Shaping a minibinder against a Cyprinodon extracellular matrix protein 1-like target

The target sequence, possibly a single domain of the protein, is: TKRNSQTPVQVPFPPAVPHAGNINAICQNSHCRQRYPPSYFPRSGVSHLRRRGTAINRLESWYSLCCSSFSAEEEKLCCLQQAWKQALTRFCVEEFSTMTLAYNCCENTGEDRWRCFIGRLEKPDYSCVPGYTAPSMASEPGFTYDQSAC

The starting binder is: QRFNFTSEEAEREIGRIAYRQLRAVVGEAGLRRLFADDDGDITEDNITYRSARRAYEKLSASDKSDFQRRLRREFRKLL

Predicted starting complex, target first:
């Protein structure tokens, strides 16, 4: 969806960590959550927002895989949480590659990184965007589910 | 080869890559100078993003460009 020139481009970020209270919204509302194809952004000046949008598109692709692969809530939740961590890890790698000021949470290490992402106030709540239907997007490769880590 | 990321594995691999690319740009003697002000010895196994960024900021303009090009090349292999 293109934004008009008078409205600033926004990418609510970071995504909320999957937990028992939001798992149903994650899986049921996928078709009506915002996606960020390249046409969503102006051609220049917003590369940091493009990286956030890329992370969300990747996460949504992996959430869909988790939601379709498991019926048991515990397995589904474990898959969603791994998708969340792996998508944010790839986001932080991309942030580091610029050697500019990285997104604040990426500068933390270990569990402090995840606590930082969980504590940010601008996370999406996984509700539908009113009137929106998500466009068809290519499946994102690279997610590896590790059952032993559950 | 695809990189399968946990937070700890990703951070360790990012650090190793950054350290190796700094070494490629400035050599072993250059690394000692870049990290002379740090507490303890900085190695490829303990370097953090903050210490890598601090070292990067000390580089000449041409060395900064060389390092960024090398770093982007290596990180693309991870993605």
């Amino acid at each position: 969806t293109k934004r008009n020139s008078q409205t600033p481009v926004q990418v609510p970020f970071p995504p909320a960590v999957p937990h028992a209270g939001n798992i149903n919204a994650i899986c049921q509302n996928s078709h009506c959550r915002q996606r960020y194809p390249p046409s969503y952004f102006p051609r220049s000046g917003v590369s940091h927002l493009r990286r956030r949008g890329t992370a969300i598109n990747r996460l949504e692709s992996w959430y869909s895989l988790c939601c379709s692969s498991f019926s048991a809530e515990e397995e589904k939740l474990c898959c969603l949480q791994q998708a969340w961590k792996q998508a944010l890890t790839r986001f932080c790698v991309e942030e580091f590659s610029t050697m500019t000021l990285a997104y604040n949470c990426c500068e933390n290490t270990g569990e402090d990184r995840w606590r930082c992402f969980i504590g940010r106030l601008e996370k999406p709540d996984y509700s539908c965007v009113p009137g929106y239907t998500a466009p068809s997007m290519a499946s994102e490769p690279g997610f590896t589910y590790d059952q032993s880590a559950c | 080869q695809r990189f399968n990321f946990t937070s700890e594995e990703a951070e360790r691999e990012i650090g190793r890559i950054a350290y190796r690319q700094l070494r490629a740009v400035v050599g072993e003697a250059g690394l000692r100078r870049l990290f002379a002000d740090d507490d303890g010895d900085i190695t490829e196994d303990n370097i953090t993003y903050r210490s890598a960024r601090r070292a990067y900021e000390k580089l000449s303009a041409s060395d900064k460009s060389d390092f960024q090009r090398r770093l982007r090349r290596e990180f693309r292999k991870l993605l």

The site is largely helical. The target presents a greasy patch formed by Val93, Phe96 and the loop residue Met99, with the charged Arg90, Glu107 and Arg113 nearby. The binder meets it mainly with helices 1, 3 and 4 and its terminal loops. Binder positions end at 79, so any higher number belongs to the target. Every structure and outcome discussed here is computed, and none is measured.

What happens when we make Y49L in helix 3 and F67N in helix 4? The design comes out behind in the prediction, and no reliable binding arrangement emerges. The binder's Tyr49 had touched the target's Phe96, Ala102 and Glu107 and hydrogen bonded to the Thr100 backbone, while Phe67 lay against Met99. Leucine cannot make that bond and asparagine is a poor partner for methionine, so either could be responsible. We keep the starting design.

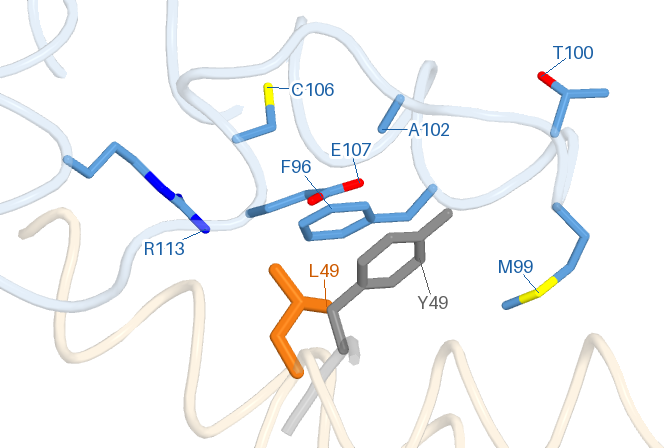
Y49L is overlaid on the earlier pose near Phe96, Thr100 and Glu107, with the old side chain gray, the new one orange and target residues blue. Dashes in these pictures mark polar contacts in a single prediction; the text counts only contacts that most of the models share.

How about T6M in the opening loop, with Q68R in helix 4? Predicted affinity is higher. Thr6 had no lasting contact, whereas methionine reaches the target's Gln82, Lys85 and Gln86. Arg68 gives up glutamine's hydrogen bond to the Thr98 backbone and rests against Met99. The longer side chains plausibly bury more surface, although Ser7 loses Trp114 and Ile14 loses Phe96. Both changes carry forward, with the credit undivided.

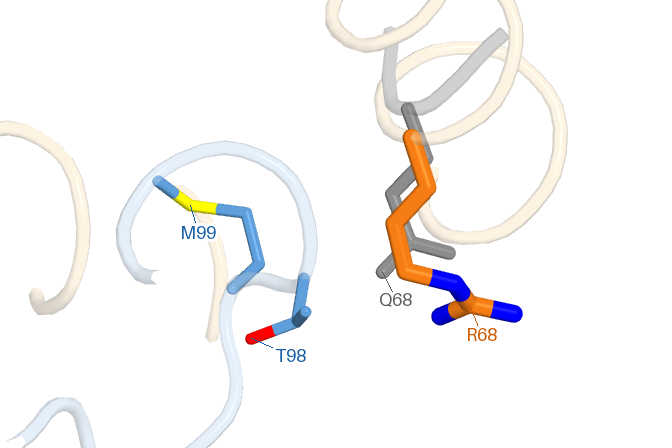
Q68R is shown beside the target's Thr98 and Met99.

What does Y49R do on its own? This design is predicted to bind more tightly. Arginine keeps the contact with Phe96, drops tyrosine's others and hydrogen bonds to the backbone of the target's Cys92. Ile14 also regains Phe96. Arginine's flat, charged tip suits an aromatic neighbor, and such benefits apparently outweigh the nearby positive charge of the target's Arg113. Arg49 joins the best design so far.

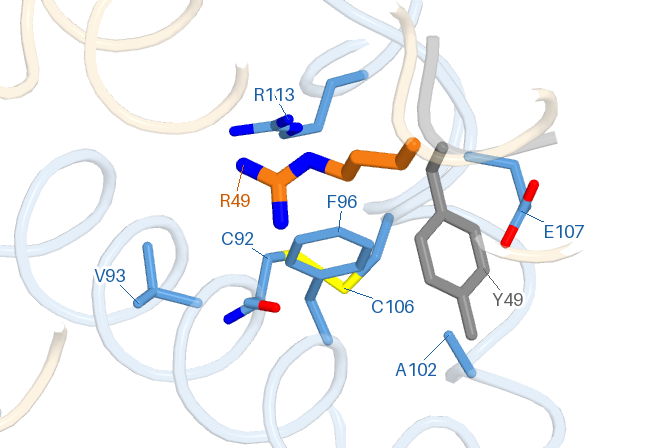
Y49R is shown among the target's Cys92, Phe96, Glu107 and Arg113.

What follows from adding a single hydroxyl with F67Y? The calculation strongly disfavors it and cannot place the binder with confidence. Phe67 had been nestled against the target's Met99, where a hydroxyl may lack room or a hydrogen bond partner. The earlier asparagine variant also fits a preference for a nonpolar side chain here. Phe67 stays.

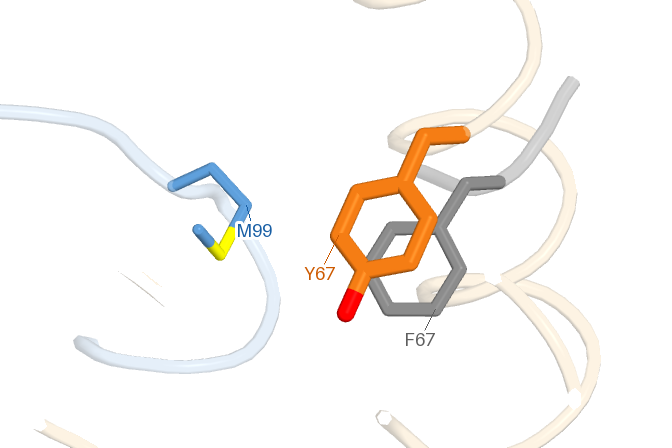
F67Y is shown next to the target's Met99.

Suppose we introduce two lysines, N4K in the opening loop and I14K in helix 1? Predicted affinity is much lower, with no dependable pose. Asn4 had no steady partner by this stage, but Ile14 covered the target's Val93 and Phe96. Putting a charge on that greasy surface is the likelier cause, though the pair does not separate the effects. Neither is kept.

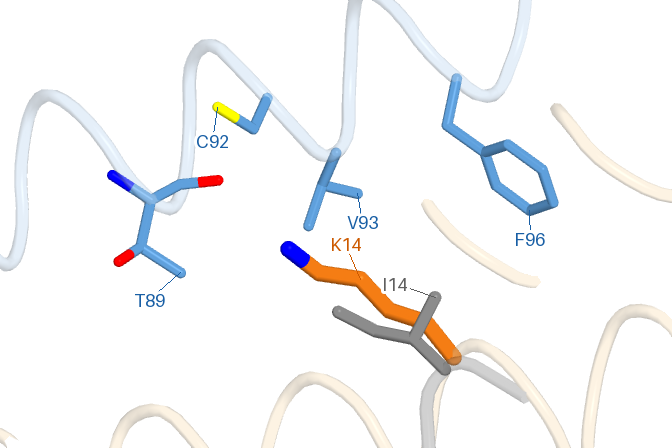
I14K is overlaid on the earlier pose near the target's Val93 and Phe96.

What if three charged residues become neutral through E11T, R53L and R68L? The design falls far behind in the prediction, and its placement becomes uncertain. The binder's Glu11 had touched Thr109 and formed a salt bridge with Arg113. Arg53 had paired with Glu107, bonded to the Thr100 backbone and, like Arg68, touched Met99. The replacements cannot supply those charge pairs, which probably matters, but we cannot single out one change. All are discarded.

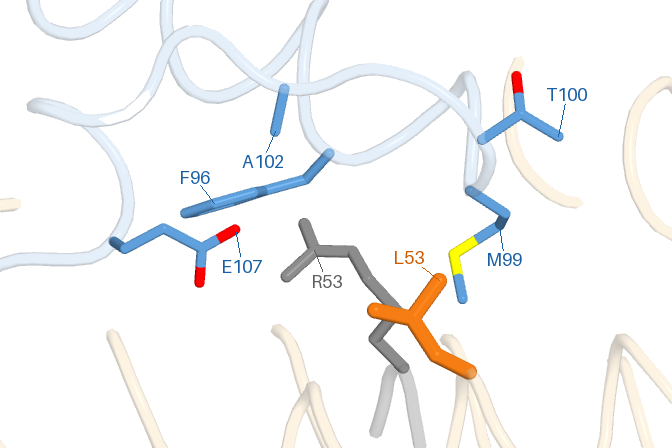
R53L is shown with the target's Met99, Thr100 and Glu107.

How does Y56H in helix 3 fare? It is favored by the calculation. Both the old tyrosine and the new histidine lie against the target's Met99. The smaller ring may fit more comfortably, but the contacts do not explain the gain. His56 carries forward.

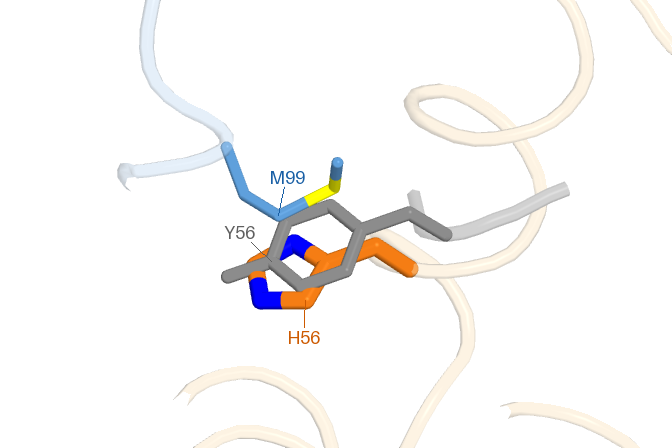
Y56H is shown beside the target's Met99.

Staying in helix 3, what do A52I and H56M do together? The design is predicted to bind far more weakly, and no convincing complex forms. Ala52 had sat against the target's Phe96, and His56 against Met99. Branched isoleucine may fit poorly where a methyl group sufficed, or the ring at 56 may be missed. We retain alanine and histidine.

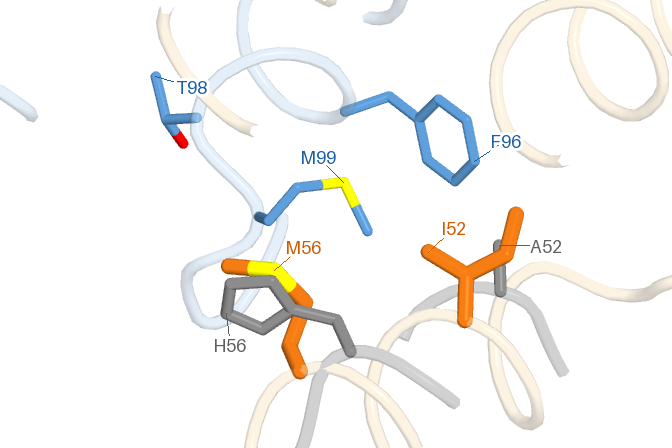
A52I and H56M are shown near the target's Phe96, Thr98 and Met99.

What about D39P in a loop, K64Q in helix 4 and L79N at the chain's end? This design comes out ahead in the prediction. Positions 39 and 64 have no regular target contact before or after. Asn79 gives up leucine's packing against Arg90, Val93 and Glu94, but keeps the backbone hydrogen bond to Arg90 and adds another bond to that residue. Meanwhile, Phe5 gains a backbone hydrogen bond to Thr89 and Met6 picks up Gln82 again. The added polar contacts may help, though no change is isolated. All three carry forward.

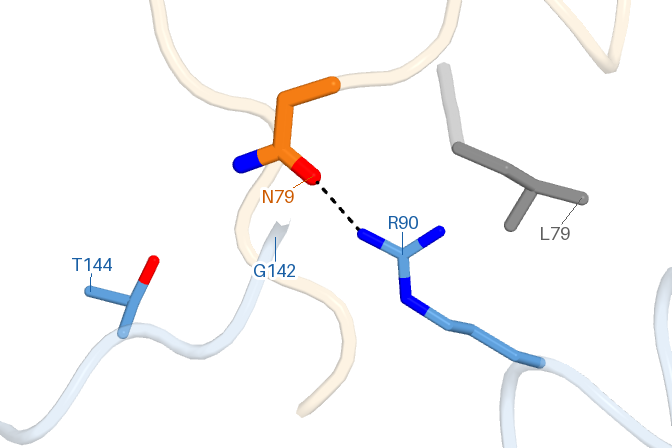
L79N is shown near the target's Arg90, Gly142 and Thr144, with the old binder overlaid on the new pose.

What is the effect of S65R in helix 4? Predicted affinity is essentially unchanged. Neither serine nor arginine engages the target consistently, so the added charge seems to have nothing to act on. Ser65 stays.

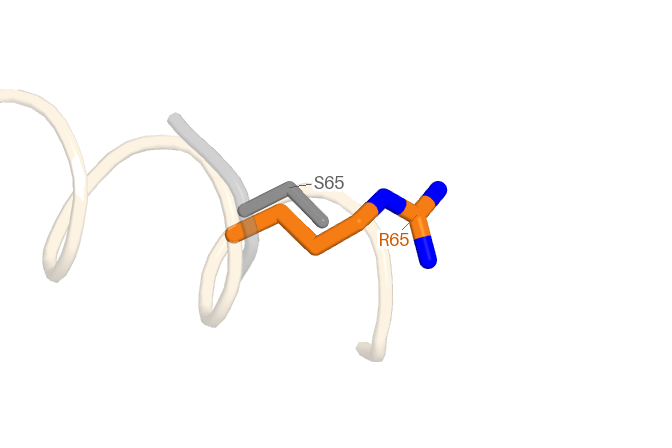
S65R is shown with no target residue close enough to draw.

Where do the loop changes F5L and D41P take us when joined with A52L? Predicted affinity is lower. Phe5 had bonded through its backbone to the target's Thr89 and leaned on Thr89 and Arg90, whereas Leu5 holds neither. Position 41 remains out of contact, and Leu52 touches Phe96 as alanine did. Arg49 switches its backbone partner from Cys92 to Cys106, Arg50 loses its salt bridge with Glu107, and Met6 loses Gln82. Extra bulk at 52 may nudge helix 3 aside, which would fit the isoleucine variant too, but that is an inference. None is adopted.

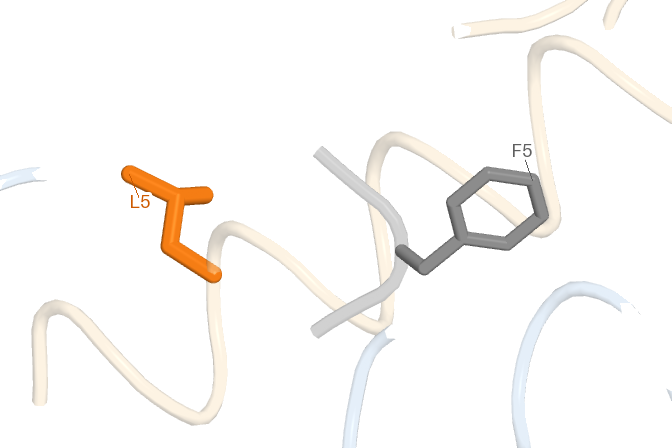
F5L is shown with the old binder overlaid on the new pose and no target residue close enough to draw.

And if F5L comes instead with G15N in helix 1 and the reversal N79L? The calculation favors this combination. Leu5 only grazes Thr89 and Arg90, and position 15 has no stable contact either way. Leu79 keeps the backbone bond to Arg90 and trades asparagine's extra bond for packing against Arg90 and Val93. Arg53 gains contact with Phe96 and a hydrogen bond to the Thr100 backbone, while Met6 loses Gln82 and Arg49 loses its bond to Cys92. Better seating on the greasy patch may be the reason. All three changes enter the best design so far, so F5L is evidently tolerable in some company.

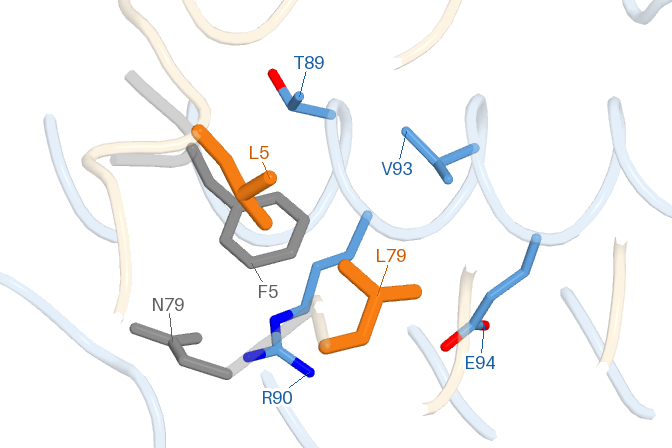
N79L and F5L are shown near the target's Thr89, Arg90 and Val93, with the old binder overlaid on the new pose.

The binder's Arg49 still sits near the target's Arg113, so what happens when R49L removes that like charge? The design lands far behind in the prediction. Leucine still touches Phe96, but Ile14 loses Val93 and Arg53 loses Phe96. Arginine may help position its neighbors over the patch, a benefit that would outweigh the repulsion. Arg49 remains.

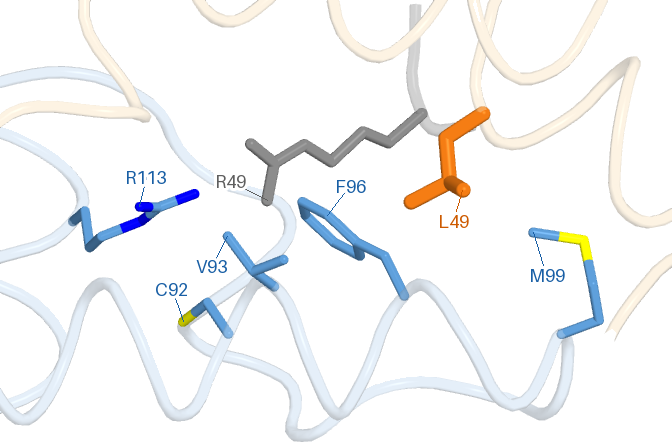
R49L is shown among the target's Val93, Phe96 and Arg113.

How does R49F do alongside A52G and the loop change T43S? Predicted affinity is much lower. Phe49 spreads across the target's Glu95, Phe96, Ala102, Cys106 and Glu107, and Met6 regains Gln82. However, Gly52 loses alanine's contact with Phe96 and only brushes Met99, and Arg53 leaves Phe96 and Ala102. Position 43 stays clear of the target. Glycine removes a methyl group and tends to loosen helices, so it may share the blame with phenylalanine. We keep none of these.

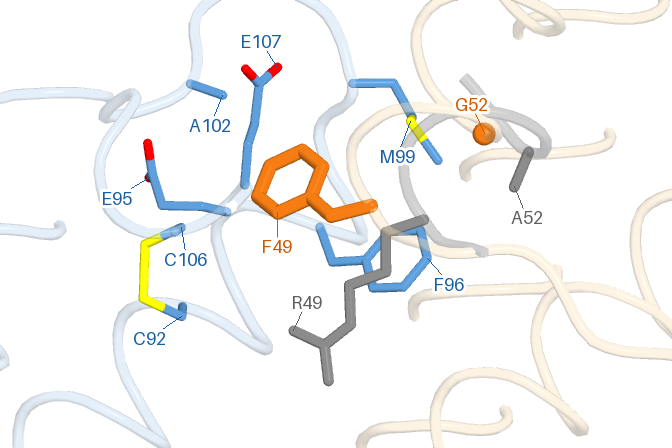
R49F and A52G are shown with the target's Glu95, Phe96, Met99 and Glu107.

What if we alter both terminal loops with L5F and L79I? The prediction is about level. Phe5 settles against Thr89, Arg90 and Val93, where leucine made only glancing contact. Ile79 still touches Arg90 but loses Val93 and the backbone hydrogen bond. A gain and a loss may cancel, or both may be minor. The best design so far stands.

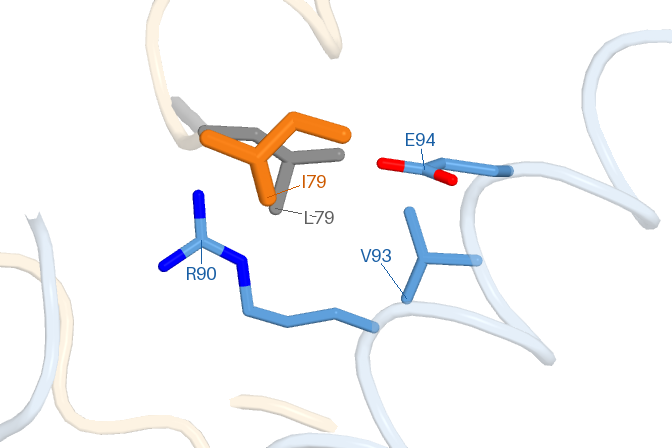
L79I is shown near the target's Arg90, Val93 and Glu94.

How does a polar but neutral side chain perform in R49Q? It is disfavored by the calculation. Glutamine keeps Phe96 and avoids the like charge, while Leu5 gains Thr89, Met6 gains Gln82 and Glu11 bonds to the Gly110 backbone. Yet Arg53 loses Phe96, Ala102 and its bond to Thr100. Those central contacts seem to count for more than the outlying gains. Glutamine is not adopted.

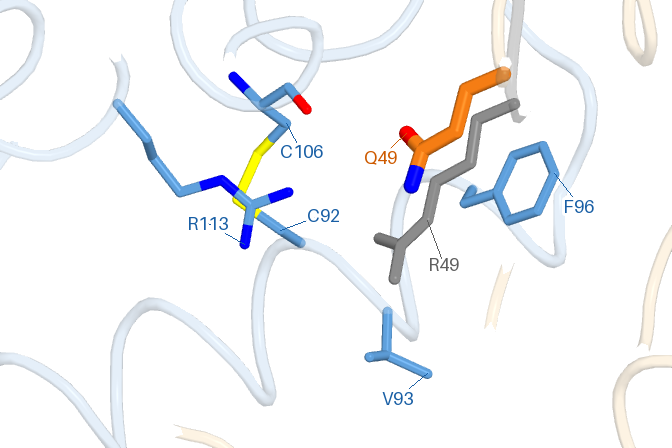
R49Q is shown among the target's Cys92, Phe96 and Arg113.

What about pairing L5F with R49F, leaving Ala52 in place? This design is predicted to bind far more weakly. Phe5 rests on Thr89, Phe49 touches Phe96, Met99, Ala102 and Glu107, and Glu11 bonds to the Gly110 backbone. Again Arg53 loses Phe96, Ala102 and its bond to Thr100. Since L5F appeared in a design that held level, suspicion falls on Phe49, which may take space that Arg53 needs. Both changes are dropped.

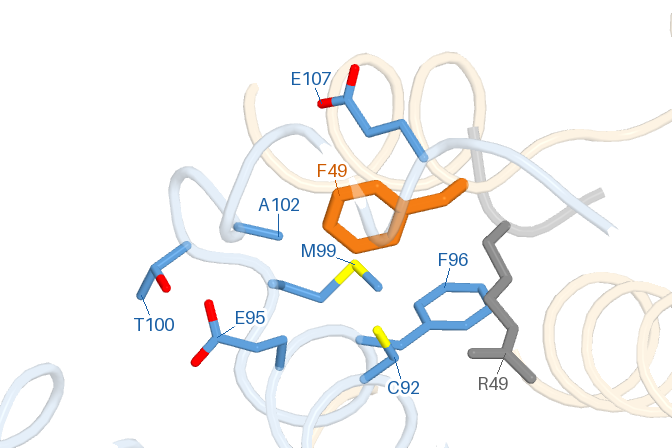
R49F is shown with the target's Phe96, Met99, Ala102 and Glu107.

What comes of reversing a charge in helix 1 with E11K? The calculation disfavors it heavily. The binder's Glu11 had formed a salt bridge with the target's Arg113. Lysine instead bonds to the Glu107 backbone and touches Thr109, and the whole binder shifts. Met6 moves from Lys85 and Gln86 to Gly110, Leu5 gains Thr89, and Ile14 loses Val93. The salt bridge probably helps hold the binder in register. Glu11 stays.

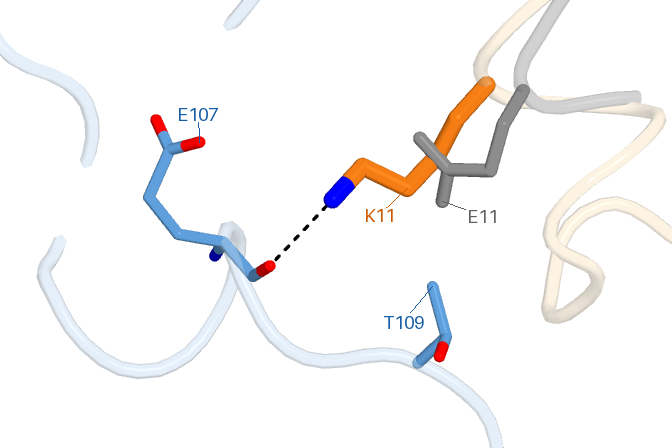
E11K is shown near the target's Glu107 and Thr109, with the old binder overlaid on the new pose.

The best design overall is the one that took up F5L, G15N and N79L. Relative to the start, it carries F5L, T6M, G15N, D39P, Y49R, Y56H, K64Q and Q68R. It comes out far ahead of the start in the prediction, and its interface is modelled with confidence.

Its sequence is: QRFNLMSEEAEREINRIAYRQLRAVVGEAGLRRLFADDPGDITEDNITRRSARRAHEKLSASDQSDFRRRLRREFRKLL

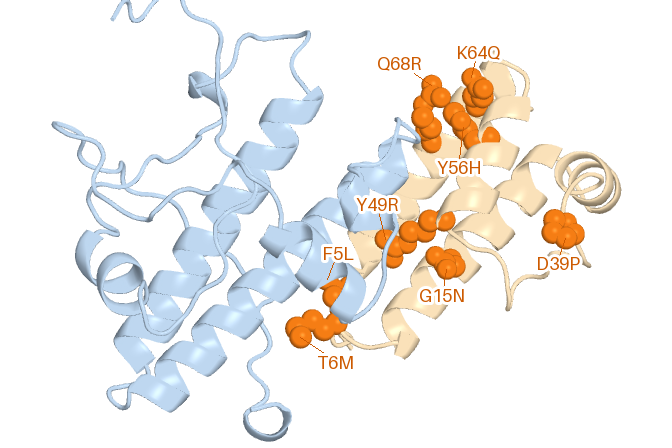
The whole final complex is shown with the target pale blue, the binder pale orange and the side chains that differ from the start as orange spheres.

So what does this target want? The predictions favor a close, largely nonpolar cover for its Val93, Phe96 and Met99. On the binder, Ile14 and Phe75 cover Val93 and Phe96, while the small Ala18 and Ala52 sit against Phe96. Phe67, Leu71, the His56 ring and the long Arg68 side chain surround Met99. At the edges, Met6 reaches Lys85 and Gln86, and Leu79 meets Arg90 and Val93.

Around that core, the predictions favor specific charged residues: Glu11 opposite the target's Arg113, Arg50 opposite Glu107, and arginines at 49 and 53 against Phe96, with Arg53 also bonding to the Thr100 backbone. They argue against a positive charge at 11, a polar side chain at 67, and leucine, glutamine or phenylalanine in place of Arg49. Less firmly, because those changes came in groups, they disfavor a charge at 14 and anything larger or smaller than alanine at 52. Extra contacts at one position are not enough when the neighboring residues lose their hold on the central patch.